# Fitting a two-helix minibinder to thymidylate kinase

A lone tryptophan stands out in a largely helical patch of thymidylate kinase from Acidobacteriota. That patch is the site considered here for a 71-residue minibinder.

Target sequence: MTQESSFRALHVSIKRPLLISFSGLDGAGKSTQIENLRERLLAADLKVKLLAFWDDVVVATRYREGFVHKVYGSEKGIGAPGKPVNRRDKNVRAWYLTAARHALYIMDAIHLRMVVSNALKSGIDVLIMDRYIYDELANLPVERPATLAFMRFIEKIVPKPDIAYLLDADPEAAHKRKPEYPVDFMHKCRAAYHRLAALLGNMTIIPPLPLAEAKLAVTTACDKTILMRELQAAIEPPNRGVGAPAA

Starting design: QSEEEEFEELMSYLLIAFAILLAMYEELAKELEKNPGDPELEEELEELETILEELFVIYEKLVKSFEEYQQ

Here is the predicted structure of the unmutated complex.
């Protein structure tokens, strides 16, 4: 009897759908780990849906890329490549671009909540998100009290994953796999993800590991989460037929 | 939290986002009046118009989702 057969024989029961997210640098092996986990869950006769934050939640992506570059550059006083810093009054441009970023993130958070809620009501057992709001929040510069307050506000809007994976990666190794970005930039992105994880305190960090060891770490954390939810459900009385809130 | 309370909460957040974006659109429009034909300002206004349209799409989805819940 295989380990997977024993898992199924233990009568895996998911009372409410499980929400799992994957975040991290390009080149961290995110796609491989998502497919590995999806295959494991399907083998356990669970219904699994995969959605992508950038594809299925964020709208107007083409215009967003240009707009995000303008917001980031103006806020730091850094002009776009080949352009000088701010062609208008720096205070006016910085203010409106900062406000636009906050409005965009609120918009994305609301849409994410709607997309996730609809998916969780569709009769599936597990929703896997290829990236999440965390991949957007990691772009926020400099730790200011207002930035932290905004992150907490966004957190209240979006559904909290049962597991939020952060696939950590060595920037040099990830750069060799996907050399699209300078190594310096990848170091900054890695630091931003770790800072976010420390601030939010809800991420499961998978360290830089060989593929098989990373797979084991990811699948072990998922198995533990399912077991802990089953144990919790066995202790709590059923609440489905009487004034049950939307889970 | 009831579905009606969730709907009202999300609608209030959308209104905040709309008010911010509309205020920015108005400021850019005023700036364009001072600098007619500025291609950067025209591009920024077009981008903002697109973002406002997508916000309205999200608003419509939220309203539709709530109407379906009431059935």
């Amino acid at each position: 009897m295989t380990q997977e057969s024993s898992f199924r024989a233990l009568h895996v029961s998911i009372k409410r759908p499980l929400l799992i997210s994957f975040s991290g640098l390009d080149g961290a092996g995110k796609s491989t780990q998502i497919e590995n986990l999806r295959e494991r869950l399907l083998a356990a006769d669970l219904k699994v849906k995969l959605l992508a934050f950038w594809d299925d939640v964020v709208v107007a992506t083409r215009y967003r890329e240009g707009f995000v570059h303008k917001v980031y550059g103006s806020e730091k006083g850094i002009g776009a490549p080949g352009k000088p810093v701010n062609r208008r009054d720096k205070n006016v441009r910085a203010w409106y671009l900062t406000a636009a970023r906050h409005a965009l993130y609120i918009m994305d958070a609301i849409h994410l909540r709607m997309v996730v809620s609809n998916a969780l009501k569709s009769g599936i057992d597990v929703l896997i998100m290829d990236r999440y709001i965390y991949d957007e929040l990691a772009n926020l510069p400099v730790e200011r009290p207002a930035t932290l307050a905004f992150m907490r506000f966004i957190e209240k809007i979006v559904p909290k994953p049962d597991i939020a994976y952060l696939l950590d990666a060595d920037p040099e190794a990830a750069h060799k796999r996907k050399p699209e970005y300078p190594v310096d930039f990848m170091h900054k992105c890695r630091a931003a993800y770790h800072r976010l994880a420390a601030l939010l305190g809800n991420m499961t960090i998978i360290p830089p590991l060989p593929l098989a060891e990373a797979k084991l770490a990811v699948t072990t954390a998922c198995d533990k989460t399912i077991l802990m939810r089953e144990l919790q459900a066995a202790i709590e009385p059923p609440n489905r037929g009487v004034g049950a809130p939307a889970a | 939290q009831s579905e009606e309370e969730e709907f009202e909460e999300l609608m209030s957040y959308l209104l905040i986002a709309f008010a911010i974006l509309l205020a920015m659109y108005e400021e850019l429009a005023k700036e364009l009046e001072k600098n007619p034909g500025d291609p950067e300002l025209e591009e920024e206004l077009e981008e903002l118009e697109t973002i406002l349209e997508e916000l309205f799409v999200i608003y419509e989805k939220l309203v539709k989702s709530f109407e379906e819940y009431q059935q």

All structures here are computed, and every verdict on binding comes from a predicted score for the interface rather than a measurement. Each mutant is made from, and compared with, the best design so far, called the working design. Mutations always refer to the binder.

## 1. A23D/M24V

What happens when helix 1 gains an aspartate and its neighboring methionine becomes valine?

Result: The calculation strongly favors this mutant, which becomes the working design. The starting design has no reliable docked position, whereas now V24 rests against the target's Y96. D23 finds no lasting partner. A compact hydrophobic side chain may suit this spot better than a long one, though the two mutations are not tested separately.

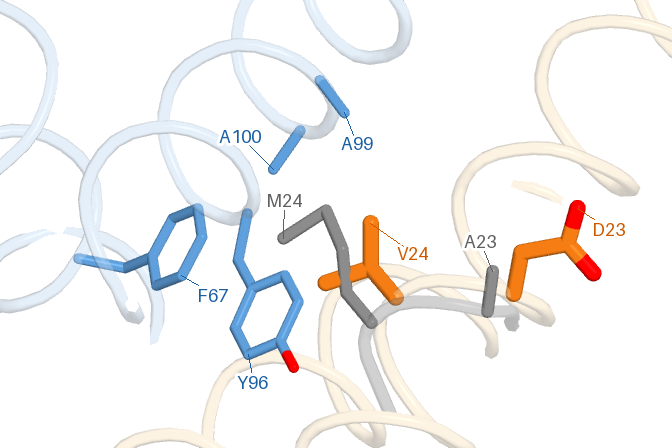
M24V and A23D near target F67, Y96, A99 and A100, with old side chains in gray, new ones in orange and target residues in blue. Each close-up shows one of several predicted models, with close polar atoms joined by dashes; a bond that most other predictions lack is treated as absent in the text.

## 2. E43N/L62K

How does helix 2 fare with an acid swapped for an amide and a leucine for a lysine?

Result: It is far inferior by the score. Binder L62 lies against target M114, and K62 touches both M114 and H111, while N43 loses the glutamate's marginal contact with target K70. The binder shifts, drawing helix 1 onto target M107 but giving up packing on I110, R93 and F67. Placing a charge against methionine may contribute.

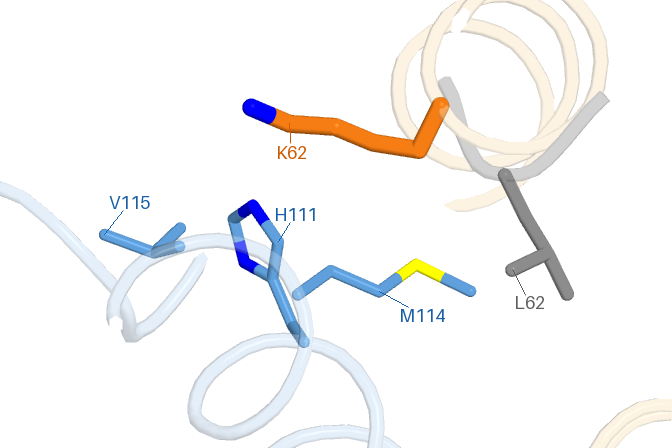
L62K beside target H111, M114 and V115.

## 3. L21G/K61S

What follows from glycine in helix 1 and serine in helix 2?

Result: The pair is heavily disfavored by the calculation, and the model can no longer place the binder with confidence. In the working design, L21 covers target A100 and A103, and K61 hydrogen-bonds to target H111. Glycine offers no side chain and tends to loosen helices, while serine has much less reach than lysine. Either could be responsible.

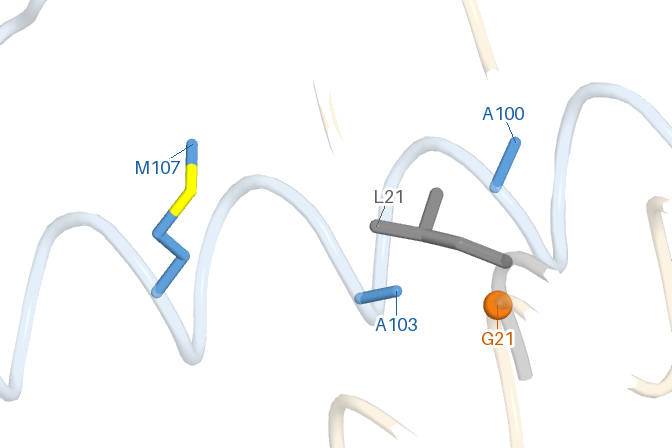
L21G with target A100, A103 and M107.

## 4. E6Q

Does it matter whether position 6, early in helix 1, carries an acid or an amide?

Result: The amide is inferior by the score. Binder E6 lies along target R113 and forms a salt bridge with it, whereas Q6 makes only a hydrogen bond. The binder's Y13 also leaves target I110, and its K61 loses the bond to H111. Since the two side chains are nearly the same size, the charge is probably what counts.

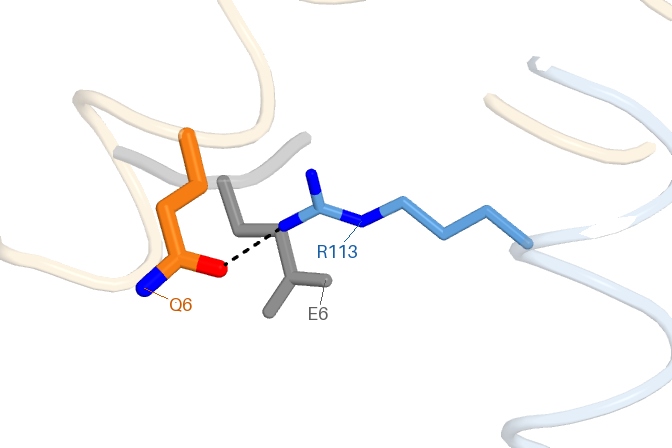
E6Q next to target R113.

## 5. E6D/E27D

What if two glutamates in helix 1 keep their charge but each lose a carbon?

Result: The calculation disfavors this by a wide margin, and no dependable binding mode remains. Before the change, E6 pairs with target R113 and E27 leans on target Y96. Aspartate may be too short for one or both roles.

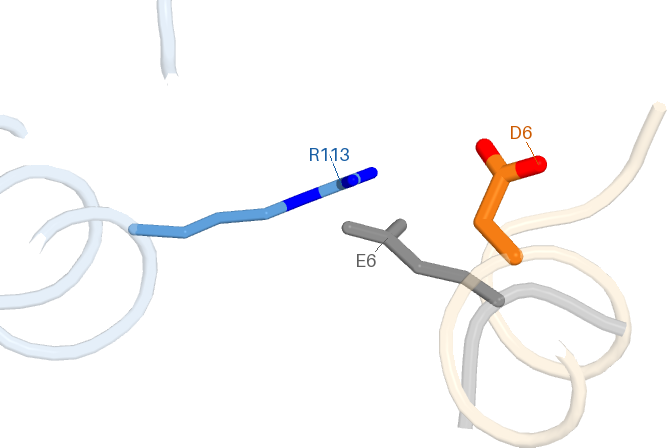
E6D near target R113, with the mutant laid onto the earlier design's pose.

## 6. V24I

How does position 24 respond to one extra carbon?

Result: Isoleucine is much inferior by the score. V24 packs against target Y96, but with I24 the binder has no convincing placement. The starting design, with methionine here, has none either, which suggests that the space beside Y96 is tight.

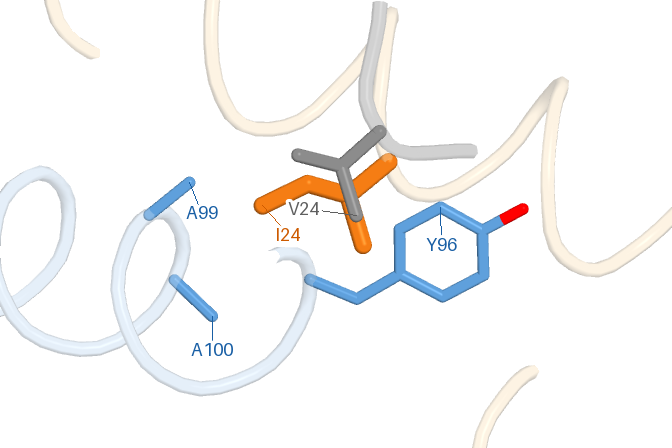
V24I among target Y96, A99 and A100.

## 7. E44D/E47D

What does shortening two glutamates do in helix 2?

Result: This mutant is favored by the calculation and takes over as the working design. E44 only grazes target K70 and R93, but D44 forms salt bridges with both and touches L97. Position 47 trades packing on target F67 for a salt bridge to K70. Farther away, binder E3 pairs with target K121 and binder E9 with R113. The shorter acids seem to put their charges where this basic patch can use them, though their separate shares are unknown.

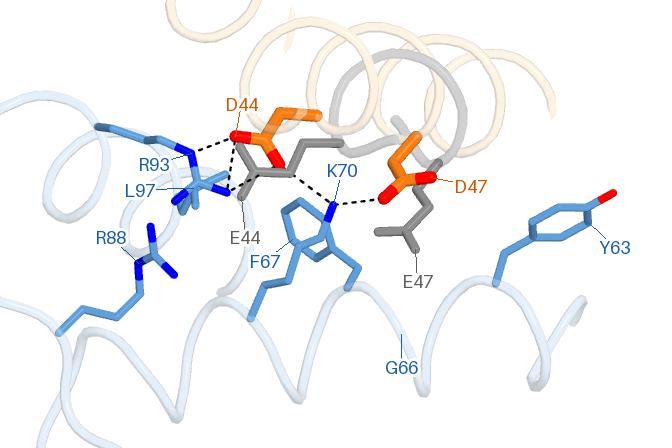
E44D and E47D with target residues including F67, K70, R93 and L97.

## 8. L21Y

What comes of a tyrosine in the middle of helix 1?

Result: The score rates it far inferior. Y21 keeps the leucine's contacts with target A100 and A103, adds L104, and hydrogen-bonds to the backbone of A100 and L104. However, binder A17 comes away from A103. The bulky ring may prop the helices apart, so extra contacts need not mean a better fit.

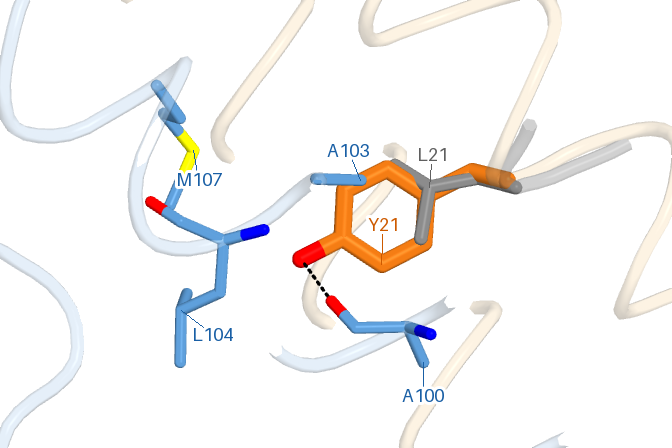
L21Y against target A100, A103, L104 and M107.

## 9. E3P/L14F

How does helix 1 take a proline near its start and a phenylalanine further along?

Result: The calculation disfavors the combination. P3 cannot keep the salt bridge from E3 to target K121, and binder E9 loses its bridge to R113. F14 retains the leucine's contact with target I110 and adds M107. Binder A17 and F18 also meet M107, while I51 and I58 leave it. Lost charge pairing and rearranged packing are both plausible causes.

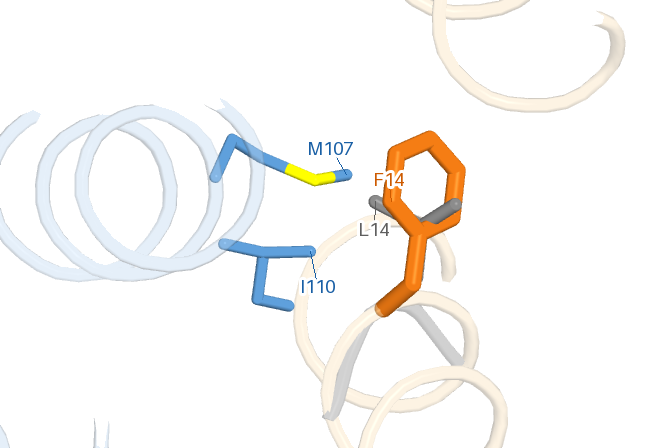
L14F beside target M107 and I110.

## 10. I58L

Does moving a side-chain branch at position 58 in helix 2 make a difference?

Result: Leucine is superior by the score and is carried into the working design. I58 touches target M107 and H111, and L58 reaches I110 as well. Elsewhere, binder V24 gains target A99 and binder E27 gains W95, although the E27 hydrogen bond to Y96 and the E54 contact with target V59 disappear. Branching farther from the backbone probably fits this hydrophobic surface better, and leucine also sits more readily in a helix.

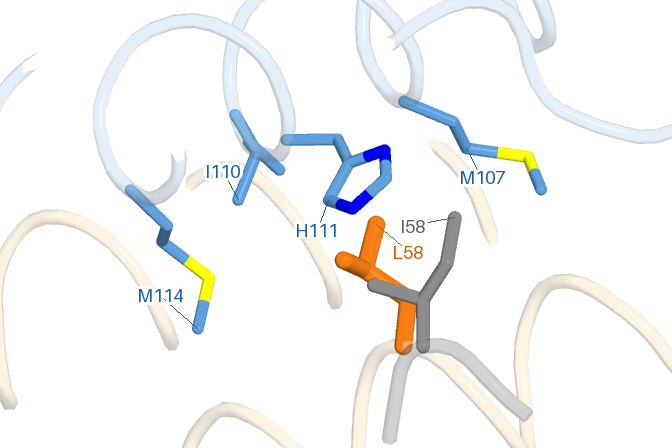
I58L with target M107, I110, H111 and M114.

## 11. E6Y/D44K

What happens when one acid becomes aromatic and another becomes basic?

Result: The mutant is sharply disfavored by the calculation, with no trustworthy docking. In the working design, E6 pairs with target R113, while D44 bridges K70 and R93 and both packs against and hydrogen-bonds to Y96. Tyrosine removes the charge at one end of the interface, and lysine would bring positive charge to a positive patch at the other. Both likely hurt.

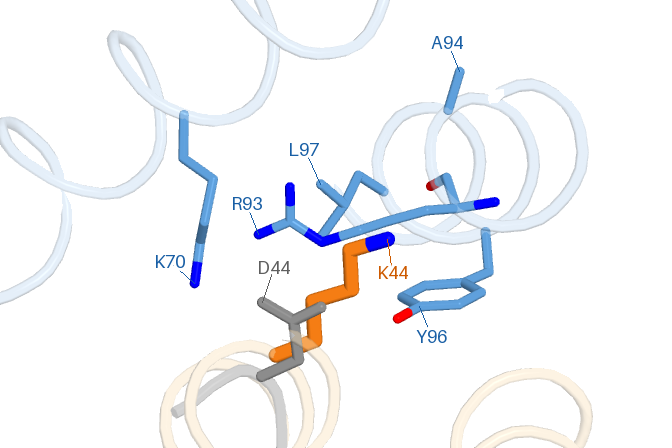
D44K near target K70, R93 and Y96, with the mutant laid onto the earlier design's pose.

## 12. E6Q/L14A

How does glutamine at position 6 combine with alanine at position 14?

Result: Together they are far inferior by the score. Q6 again has a hydrogen bond to target R113 in place of a salt bridge. A14 touches target M107 instead of the leucine's partner, I110. Binder E9, Y13 and V24 lose their contacts with R113, I110 and A99, respectively, although E54 gains a bond to the backbone of target A60. The drop exceeds that from E6Q alone on an earlier working design, hinting that the bulk of L14 matters too.

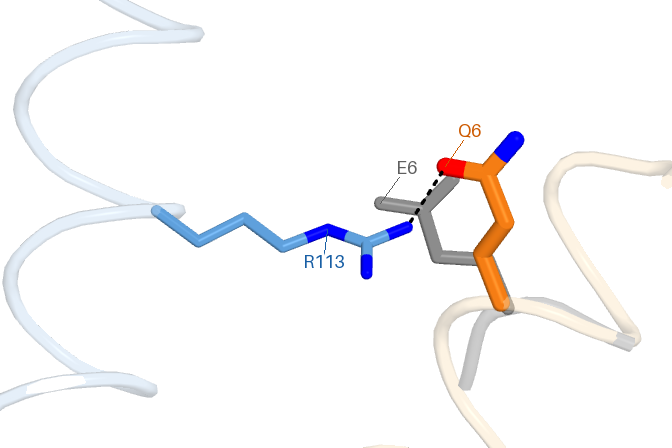
E6Q facing target R113.

## 13. E6Q/E9D

And if that glutamine comes with a shorter acid at position 9?

Result: This pairing is disfavored by the calculation. Q6 hydrogen-bonds to target R113 and D9 makes no stable contact, so neither keeps the salt bridge of the glutamate it replaces. Aspartate presumably falls short of the arginine, but E6Q alone could account for the decline.

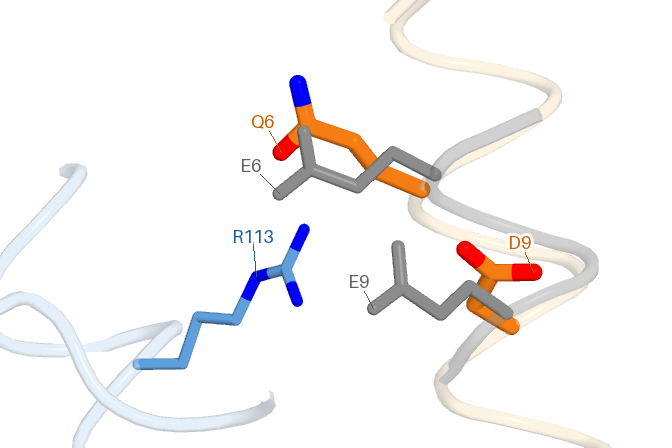
E6Q and E9D around target R113.

## 14. S12E/T50G

What is the effect of adding an acid to helix 1 and a glycine to helix 2?

Result: The score is essentially unchanged, so the working design stays. Neither serine nor glutamate at position 12 engages the target steadily. G50 gives up the threonine's packing on target Y63, which suggests that this contact contributes little.

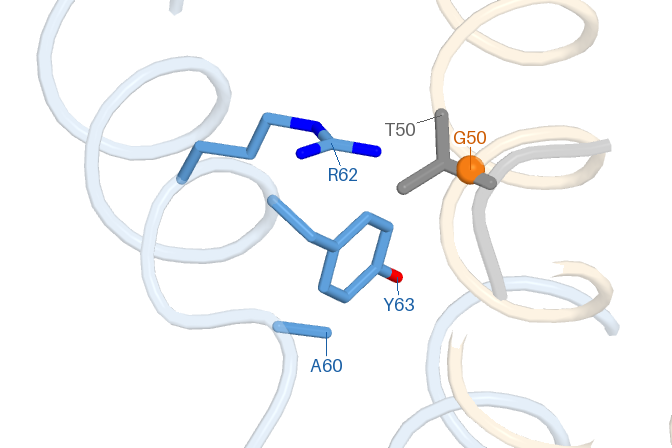
T50G near target A60, R62 and Y63.

## 15. E6Q/K61R

What if glutamine at position 6 is joined by arginine at position 61?

Result: By the score, the mutant is inferior. R61 hydrogen-bonds to target H111 just as the lysine does, while Q6 again lacks the salt bridge to R113. As in mutant 13, binder E27 leaves target W95 and bonds to Y96. The outcome resembles that of E6Q alone, so the arginine may make little difference.

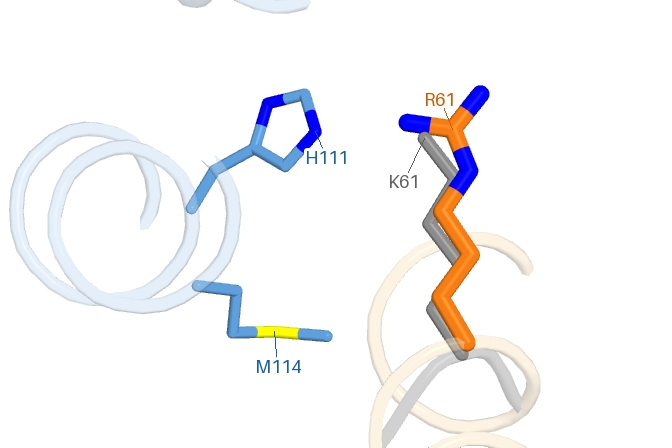
K61R beside target H111 and M114.

## 16. L10M

How does a flexible methionine compare with leucine at position 10 of helix 1?

Result: The calculation rates them about equally, and leucine is kept. Both pack against target R113. M10 also reaches target M114, but binder E27 loses its contact with W95. The position appears to accept either hydrophobic shape.

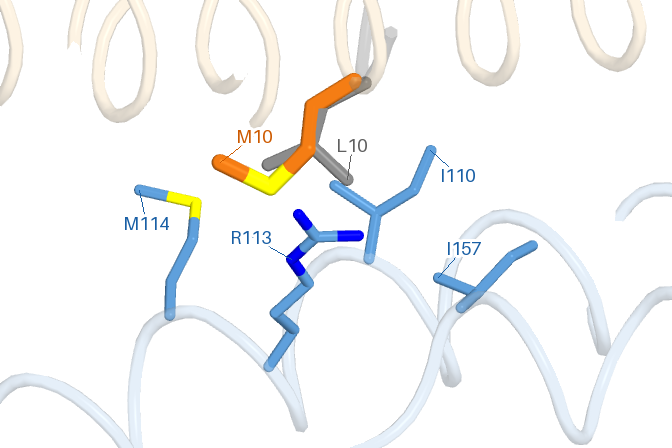
L10M among target I110, R113, M114 and I157.

## 17. D23Y/V24T

What do tyrosine and threonine do side by side in helix 1?

Result: The mutant is neither favored nor disfavored, and it is not adopted. D23 only brushes target W95, whereas Y23 packs against it. T24 holds on to target Y96 but loses the valine's contacts with A99 and A100. A gain may be offsetting a loss, or threonine may be tolerated because it is close to valine in size.

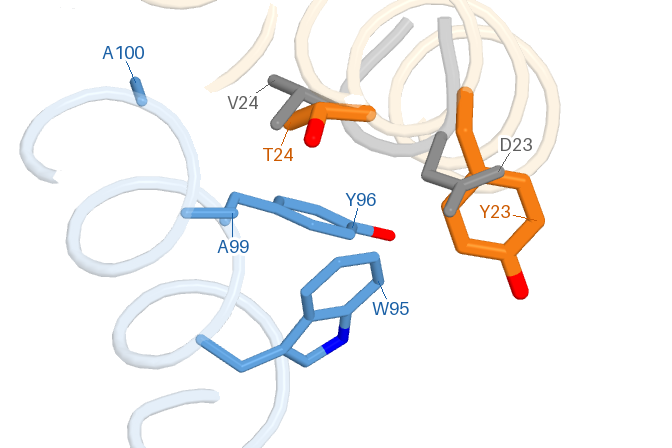
V24T and D23Y with target W95, Y96, A99 and A100.

## What this target wants from a binder

The best design overall is mutant 10, which carries A23D/M24V/E44D/E47D/I58L. It is far superior to the start by the score, and its interface is predicted with confidence.

Final design: QSEEEEFEELMSYLLIAFAILLDVYEELAKELEKNPGDPELEEDLEDLETILEELFVLYEKLVKSFEEYQQ

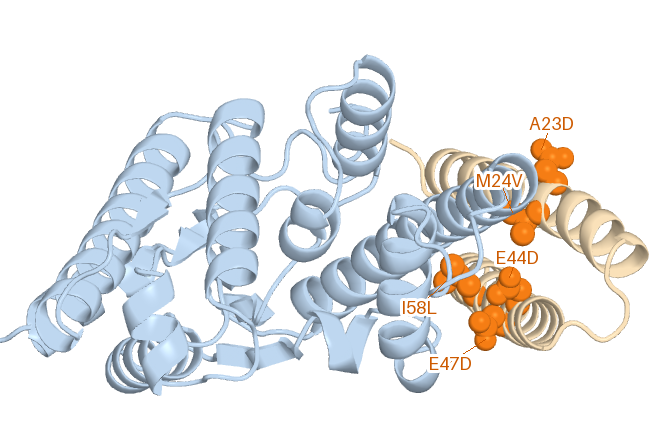
The whole final complex, with the target in pale blue, the binder in pale orange and side chains that differ from the start as orange spheres.

The predictions favor a closely fitted hydrophobic center. Binder Y13, L14, A17, I20, L21 and V24 follow the target helix from I110 back to Y96, while I51, L55, L58 and L62 cover the stretch from L104 to M114. Position 24 does best with a small side chain such as valine, position 21 with leucine rather than tyrosine, and position 58 with leucine rather than isoleucine. Leucine also remains the best choice seen at 14 and 62, though these change only alongside other mutations.

At the ends of this center, the predictions favor acids of suitable length facing the target's basic residues. These are glutamate at position 6 for R113, supported by E9 and by E3 at K121, and aspartates at 44 and 47 for K70 and R93. Binder K61 adds a hydrogen bond to H111. Positions 10, 12, 23 and 50 appear more forgiving.

The calculations argue against neutralizing E6 and against adding bulk at 21 or 24. On the less direct evidence of double mutants, they also discourage stripping the side chain from 14 or 21, shortening the contacting glutamates of helix 1, and placing lysine at 44 or 62.